# Designing a minibinder for a DUF2019 domain-containing protein

The target is a DUF2019 domain-containing protein from Actinomycetes.

Target sequence: MTSSVPPDVPALIERYEALAVAWDTEAVAKRANKIFDQLHAIALHLRPDAEGRKRLEALLAHPNRGVRLKAAGDCLAWASPAAVSALEELVTPRGRHSLSAETTLQEFRAGRMSVDW

Starting binder sequence: MKAKLTVEIKKDDDGDEYLSIEIIDKNGPYTVFSEYEDGTIYKDPIKTDPEALERFLELAEKAVKELN

Folding the sequences together gives this model.
Amino acid sequence: MTSSVPPDVPALIERYEALAVAWDTEAVAKRANKIFDQLHAIALHLRPDAEGRKRLEALLAHPNRGVRLKAAGDCLAWASPAAVSALEELVTPRGRHSLSAETTLQEFRAGRMSVDW
Amino acid sequence: MKAKLTVEIKKDDDGDEYLSIEIIDKNGPYTVFSEYEDGTIYKDPIKTDPEALERFLELAEKAVKELN
């Protein structure tokens, strides 16, 4: 960890987790999208860093389904097998995020999902 | 599990109206889609692609049919 503090990897993961919980509980799309943008920016920072990728993958075991879904989506940027497994687990039971997990898997497996944005 | 698909017009804290599609099952309601008059939807790499969004909505309809 070097140049840019406070955004070292542990701090970024802590912030990501908190934002993902907030994103999961936000019922209004406009507000959720503002949180989503912050999560995306953190994911972009973590994506090229080996520790960052490892720490994002640790969130795939998070007790909150929304955190698992969001982290899985971000970990697909490097085709994470753990992310695919996490998405498969989220497809059932039907409930929060199960449909998003299913469609994410379908789009990713079909090669239709952009992962470089 | 039994589920219902509901469509409602709701207002956010700023008074802006939006369409909300929810599934209601034994665990309570959860939102699967929201759209404002200006076209704003939940951001998601999948849902911002119109063809992928269409496939998602078809999946939602199928899920409700399977449970009803």

Every structure here is computed, and every effect on binding is judged from those models rather than measured.

## Trial 1: A52N and L59H

What's the likely effect of A52N with L59H?

Prediction: Likely no real change.

In the binder's helix, Leu59 rests against the target's Leu99, Glu102 and Thr103. Histidine keeps only Thr103 but adds a hydrogen bond to the target's Gln106, perhaps a fair exchange. Binder position 52 only grazes the target with either side chain. Neither edit is kept.

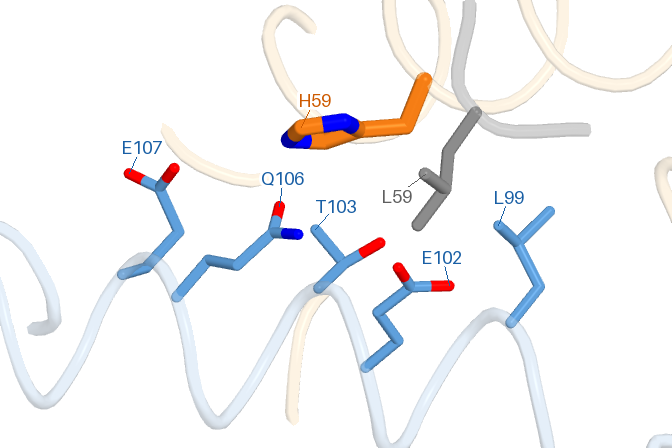
L59H beside the target's Leu99, Thr103 and Gln106, with the old side chain gray, the new one orange and target residues blue. These views use one predicted model apiece and draw its polar contacts as dashes; some don't hold up in repeat predictions, and the text doesn't count them.

## Trial 2: D44Q

Would D44Q help or hurt the interaction with the target?

Prediction: Neither, really.

The binder's loop residue Asp44 has no steady partner, whereas the longer glutamine hydrogen-bonds to the target's Ser100. But the binder shifts, and its Lys43 loses hold of the target's Asn33 and Phe36, which may cancel the gain. Asp44 stays.

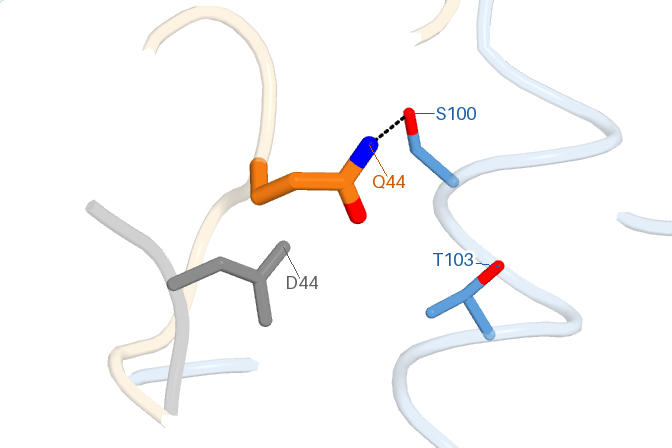
D44Q near the target's Ser100 and Thr103, with the old binder overlaid on the new pose.

## Trial 3: F56G

What would you expect F56G to do to the strength of binding, if anything?

Prediction: Probably weaken it.

From the binder's helix, Phe56 lies against the target's Leu99 and Thr103. Glycine, with no side chain, scarcely reaches Thr103. It probably leaves that surface uncovered and may also loosen the helix. The edit is dropped.

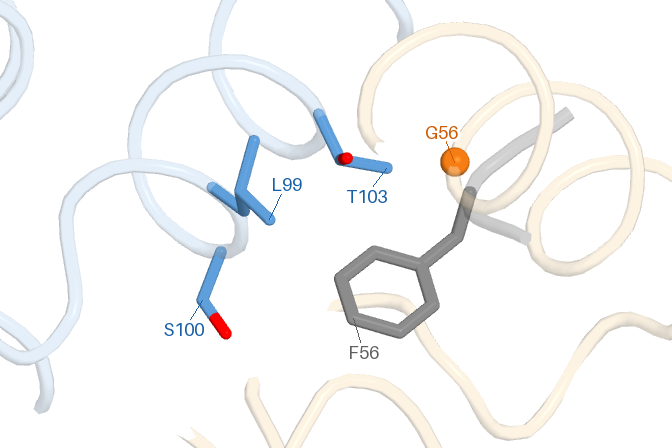
F56G beside the target's Leu99, Ser100 and Thr103.

## Trial 4: Y42Q

Does Y42Q make the binder less effective?

Prediction: No; about equally effective.

The binder's loop residue Tyr42 hydrogen-bonds to the target backbone at Glu26 and Ala27 and leans on Ala29 and Ala32. Glutamine retains only Ala29, which suggests that the ring's other contacts are dispensable. The edit is not kept.

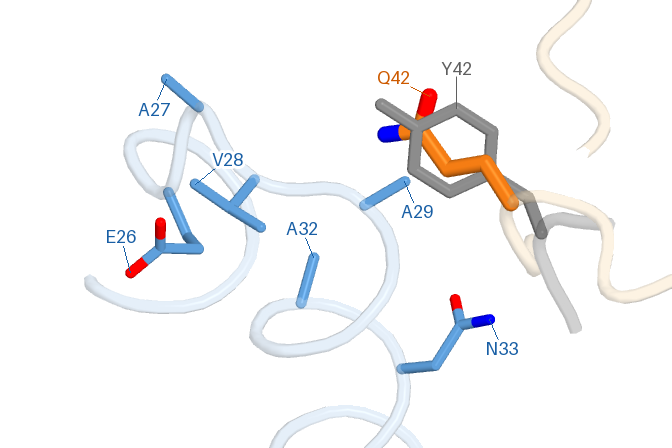
Y42Q near the target's Glu26, Ala27, Ala29 and Ala32.

## Trial 5: I23V

How does the I23V variant stack up against the best design so far?

Prediction: Behind it.

In the binder's second strand, either side chain just brushes the target's Leu99, so the contacts don't explain the loss. The smaller valine might fill the binder's own core less well. Ile23 stays.

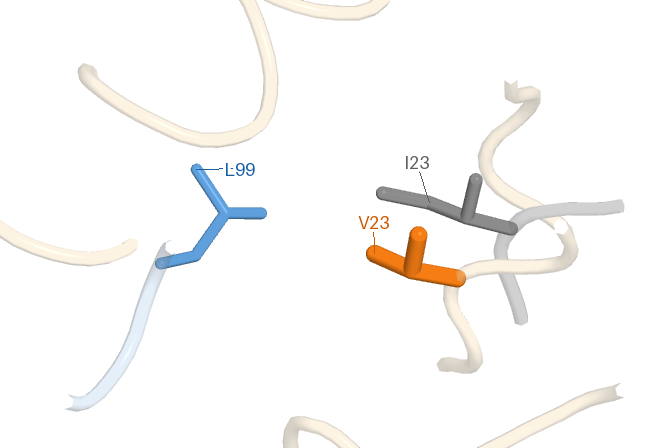
I23V near the target's Leu99.

## Trial 6: Y36Q

What's the likely effect of Y36Q?

Prediction: Likely little change.

Tyr36, in the binder's third strand, lies against the target's Lys30, which glutamine hardly reaches. The binder repositions and loses backbone hydrogen bonds to the target's Asn33, but its Asp12 and Asp14 form salt bridges with Lys30, possibly compensating. The edit is set aside.

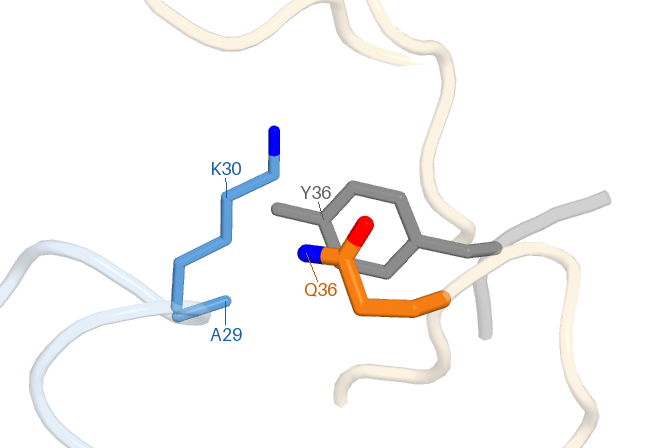
Y36Q near the target's Ala29 and Lys30, with the old binder overlaid on the new pose.

## Trial 7: F56K

Would F56K help or hurt binding?

Prediction: Help.

Lysine's long hydrocarbon stem covers the target's Leu99 and Thr103, as the ring did, and its charged tip suits a partly polar surface. The binder's Val32 also meets Leu99. Taken with the glycine result, this suggests that position 56 needs reach but not an aromatic ring. F56K is carried forward.

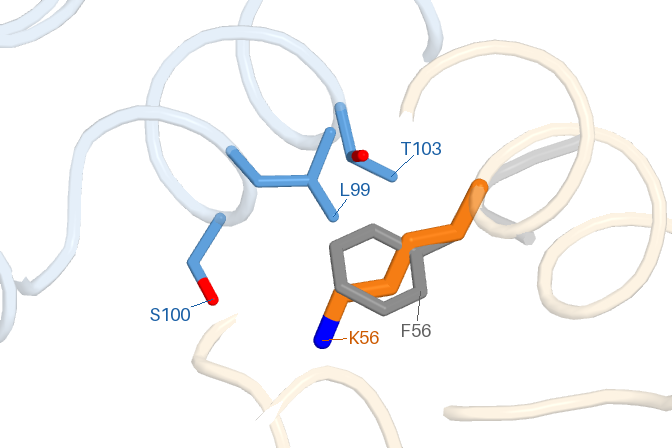
F56K beside the target's Leu99, Ser100 and Thr103.

## Trial 8: A63I

What would you expect A63I to do to binding?

Prediction: Probably strengthen it.

Ala63, farther along the binder's helix, touches only the target's Arg94. Isoleucine also reaches Leu99, plausibly burying more nonpolar surface. Elsewhere, the binder's Lys47 and Thr48 gain hydrogen bonds to the target's Ser114 and Glu107, respectively. A63I is carried forward.

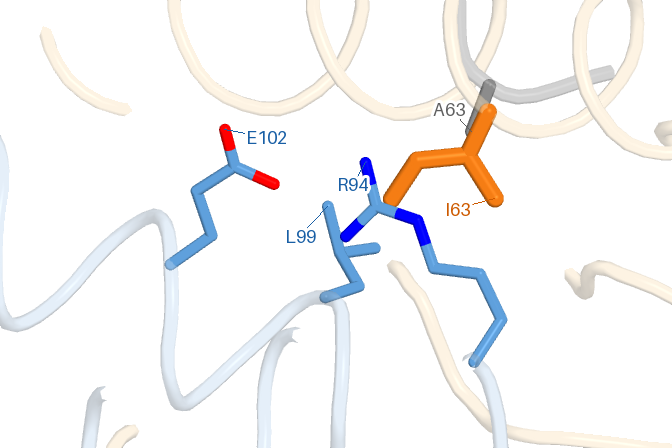
A63I beside the target's Arg94, Leu99 and Glu102.

## Trial 9: I41M and E66L

Do I41M and E66L together make the binder less effective?

Prediction: Yes, much less effective.

Binder loop position 41 keeps its backbone hydrogen bond to the target's Asn33. In the binder's helix, uncharged leucine cannot replace Glu66's salt bridge to the target's Arg94, and the hydrogen bonds from binder residues 47 and 48 also disappear. Neither edit can be blamed alone, and both are dropped.

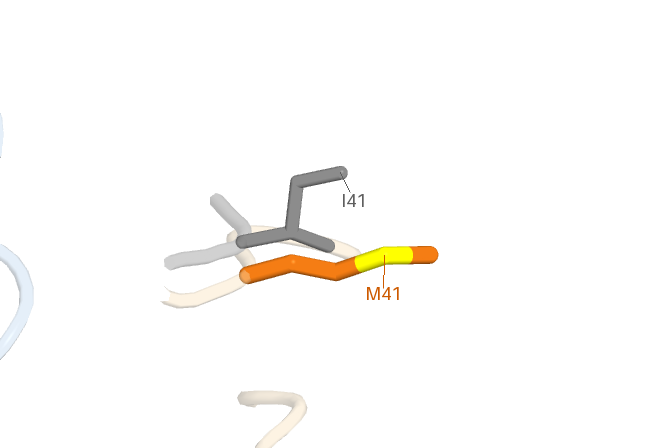
I41M, with no target residue close enough to be drawn.

## Trial 10: I41K, K47R and R55Q

How does a variant with I41K, K47R and R55Q compare with the best design so far?

Prediction: Far behind it.

In the binder's helix, Gln55 loses arginine's salt bridge to the target's Glu107 and its packing against Arg112. The binder's new Arg47 pairs with Glu107 instead, giving up lysine's contacts with the target's Ser114 and Trp117. Lys41 keeps the backbone bond. Replacing the salt bridge apparently cannot offset the other changes, and none of the edits is kept.

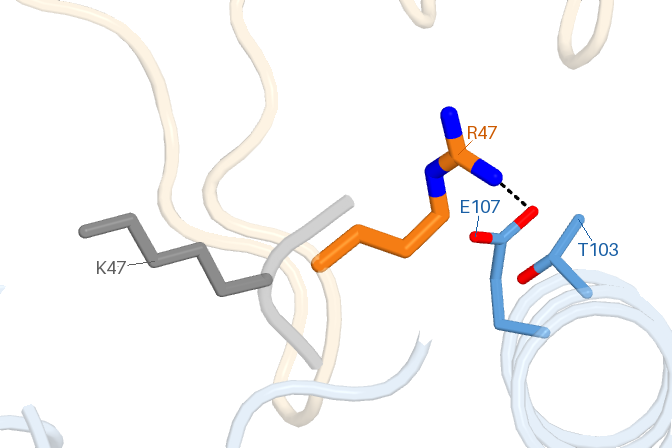
K47R near the target's Thr103 and Glu107, with the old binder overlaid on the new pose.

## Trial 11: I41V

What's the likely effect of I41V?

Prediction: Likely no real change.

Valine preserves the hydrogen bond to the target's Asn33, as methionine and lysine did. That bond comes from the binder's backbone, which may be why a slightly smaller side chain makes little difference. Ile41 stays.

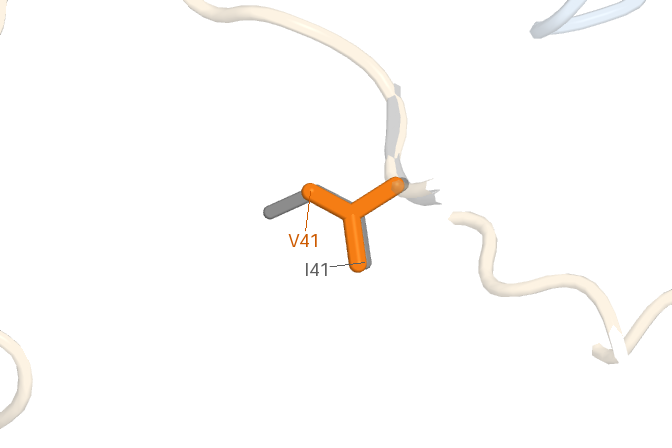
I41V, with no target residue near enough to appear.

## Trial 12: K43F

Would K43F help or hurt the interaction?

Prediction: Hurt, and badly.

The binder's loop residue Lys43 lays its stem against the target's Asn33 and Phe36 and forms a salt bridge with Asp37. Phenylalanine keeps the backbone bond to Asn33 and the contact with Phe36, but loses the Asn33 packing and the salt bridge. The missing charge is a likely cause, and the edit is dropped.

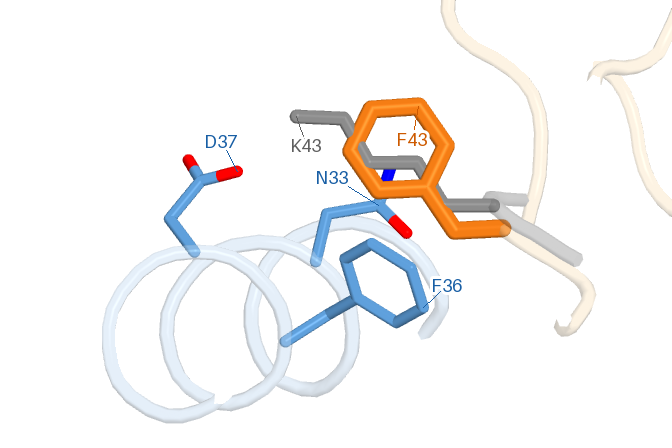
K43F beside the target's Asn33, Phe36 and Asp37.

## Trial 13: D44L, K47F and I63W

What would you expect from D44L, K47F and I63W together?

Prediction: Probably much weaker binding.

The binder's Leu44 meets the target's Ser100, and Trp63 adds Ser98 to isoleucine's partners. Phe47 lies against the target's Thr103, abandoning lysine's hold on Ser114 and Trp117. Three bulky side chains may disturb the fit despite their new contacts, though no single culprit emerges. All are discarded.

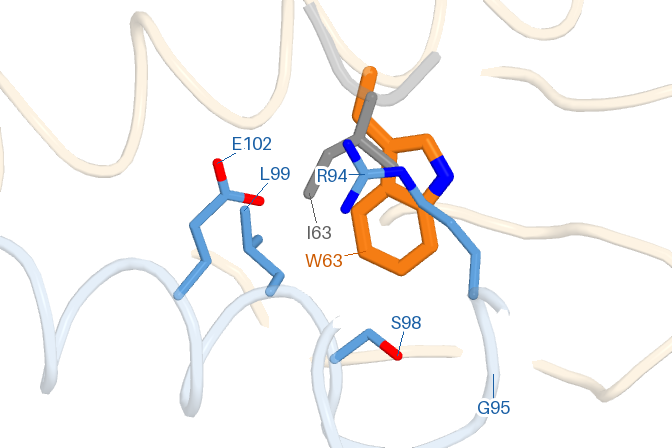
I63W beside the target's Arg94, Ser98 and Leu99.

## Trial 14: Y42A, K47F and E54K

Do Y42A, K47F and E54K make the binder less effective?

Prediction: No, more effective.

This time the binder's Phe47 settles against the target's Phe36 and Trp117, an aromatic setting that should suit it. Ala42 gives up tyrosine's packing on the target's Ala29 and Ala32, while helix position 54 has no steady contact before or after. Phe47's placement is a plausible reason for the gain, but the edits share the credit. All three are carried forward.

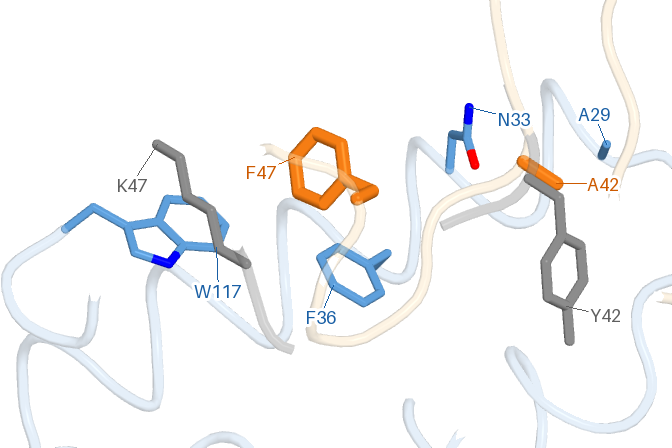
K47F and Y42A near the target's Ala29, Asn33, Phe36 and Trp117, with the old binder overlaid on the new pose.

## Trial 15: T48V

How does T48V stack up against the best design so far?

Prediction: Roughly level.

The binder's loop residue Thr48 touches the target's Trp117, whereas the similarly sized valine finds no lasting partner. Next door, binder Phe47 loses the target's Phe36, so neither contact seems essential here. Thr48 stays.

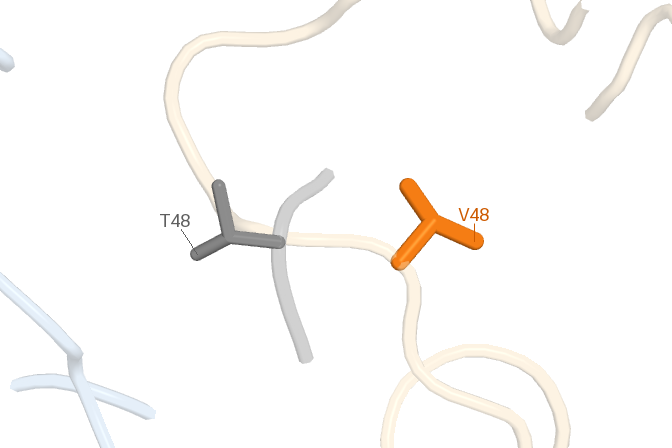
T48V, with the old binder overlaid on the new pose and no target residue close enough to be drawn.

## Trial 16: K43L and I46A

What's the likely effect of K43L with I46A?

Prediction: Likely a large loss in binding.

The binder's Leu43 still lies against the target's Asn33 and Phe36 but cannot pair with Asp37. In the same loop, Ala46 keeps the target's Thr103 and Thr104 but loses Glu107, and Phe47 leaves both its aromatic partners. The result echoes K43F, although I46A may contribute. Both edits are dropped.

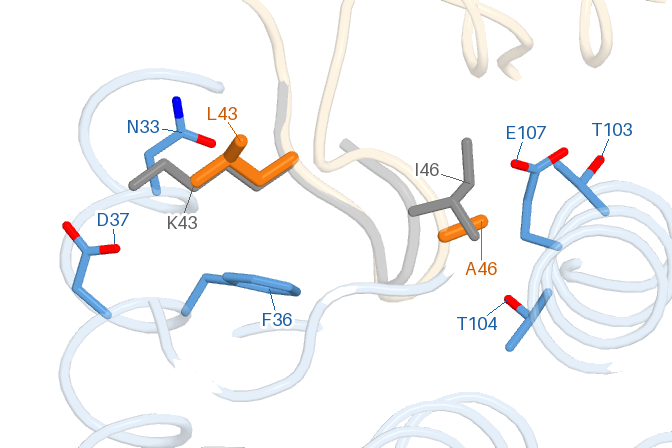
K43L and I46A near the target's Asn33, Phe36, Asp37, Thr103, Thr104 and Glu107.

## Trial 17: T31S and L53I

Would T31S with L53I help or hurt?

Prediction: Help.

Neither binder position, 31 in the third strand or 53 in the helix, steadily touches the target before or after, so the contacts don't explain the gain. The binder's Glu66 even loses its salt bridge to the target's Arg94, which cautions against blaming that bridge alone in trial 9. Both edits are carried forward.

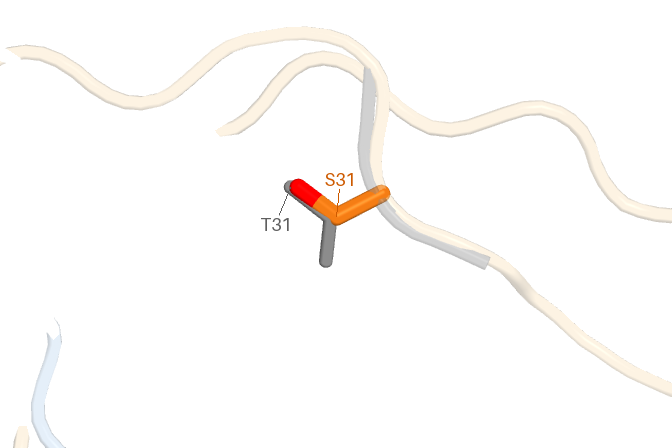
T31S, with no target residue close enough to be shown.

## Trial 18: V32T, D44E and R55E

What would you expect V32T, D44E and R55E to do to binding?

Prediction: Probably weaken it greatly.

The binder's Glu55 puts a negative charge beside the target's Glu107, where arginine made a salt bridge. In the binder's third strand, polar Thr32 loses valine's contact with the target's Leu99. Glu44 keeps the hydrogen bond to the target's Ser100 but not the packing. Repulsion is a likely contributor, though it is not tested alone. None of the edits is kept.

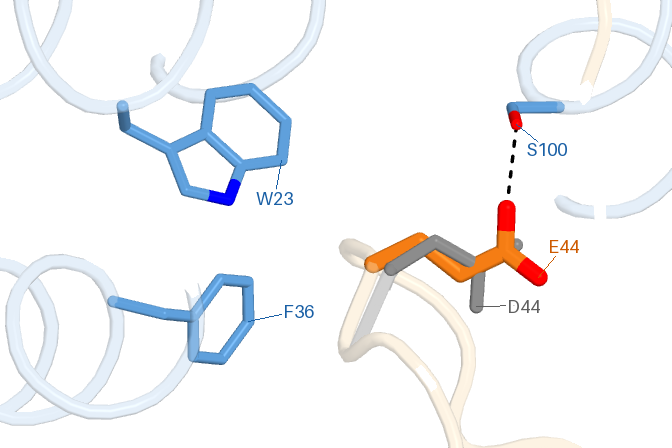
D44E near the target's Trp23, Phe36 and Ser100.

## What this target wants from a binder

The best design overall comes from trial 17 and carries T31S, Y42A, K47F, L53I, E54K, F56K and A63I. Its interface is modelled with confidence, and it is predicted to bind far better than the starting design.

Final binder sequence: MKAKLTVEIKKDDDGDEYLSIEIIDKNGPYSVFSEYEDGTIAKDPIFTDPEAIKRKLELAEKIVKELN

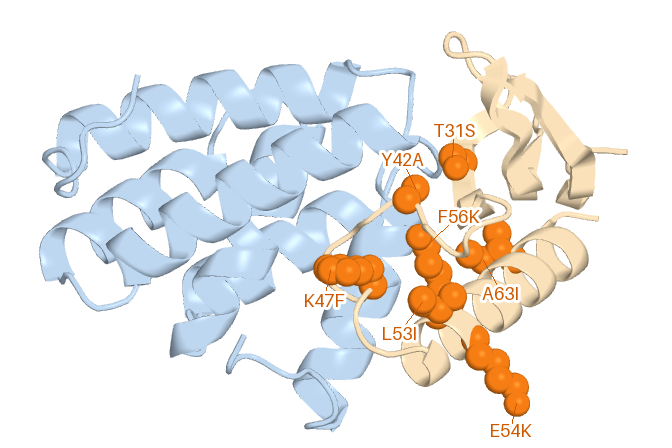
The whole final complex, with the target pale blue, the binder pale orange and side chains that differ from the start as orange spheres.

The predictions favor a binder loop that combines charge with packing. Lysine at 43 pairs with the target's Asp37, and the backbone at 41 and 43 hydrogen-bonds to Asn33. Nonpolar Pro45 and Ile46 cover the target around Thr104, while phenylalanine at 47 appears useful when it can reach Phe36 and Trp117.

Along the binder's helix, they favor arginine at 55 opposite the target's Glu107, long-stemmed lysine at 56 across Leu99 and Thr103, and medium-sized isoleucine at 63 against Arg94. The binder's Val32 and Leu59 also cover Leu99, and its acidic Asp14, Asp16 and Asp38 complement the target's Lys30 and Arg31. Binder positions 36, 42 and 48 tolerate the substitutions tried.

The predictions argue against a hydrophobic residue at binder position 43, glycine at 56 and valine at 23. They also disfavor removing the positive charge at 55 or placing tryptophan at 63, though those warnings rest only on combined edits.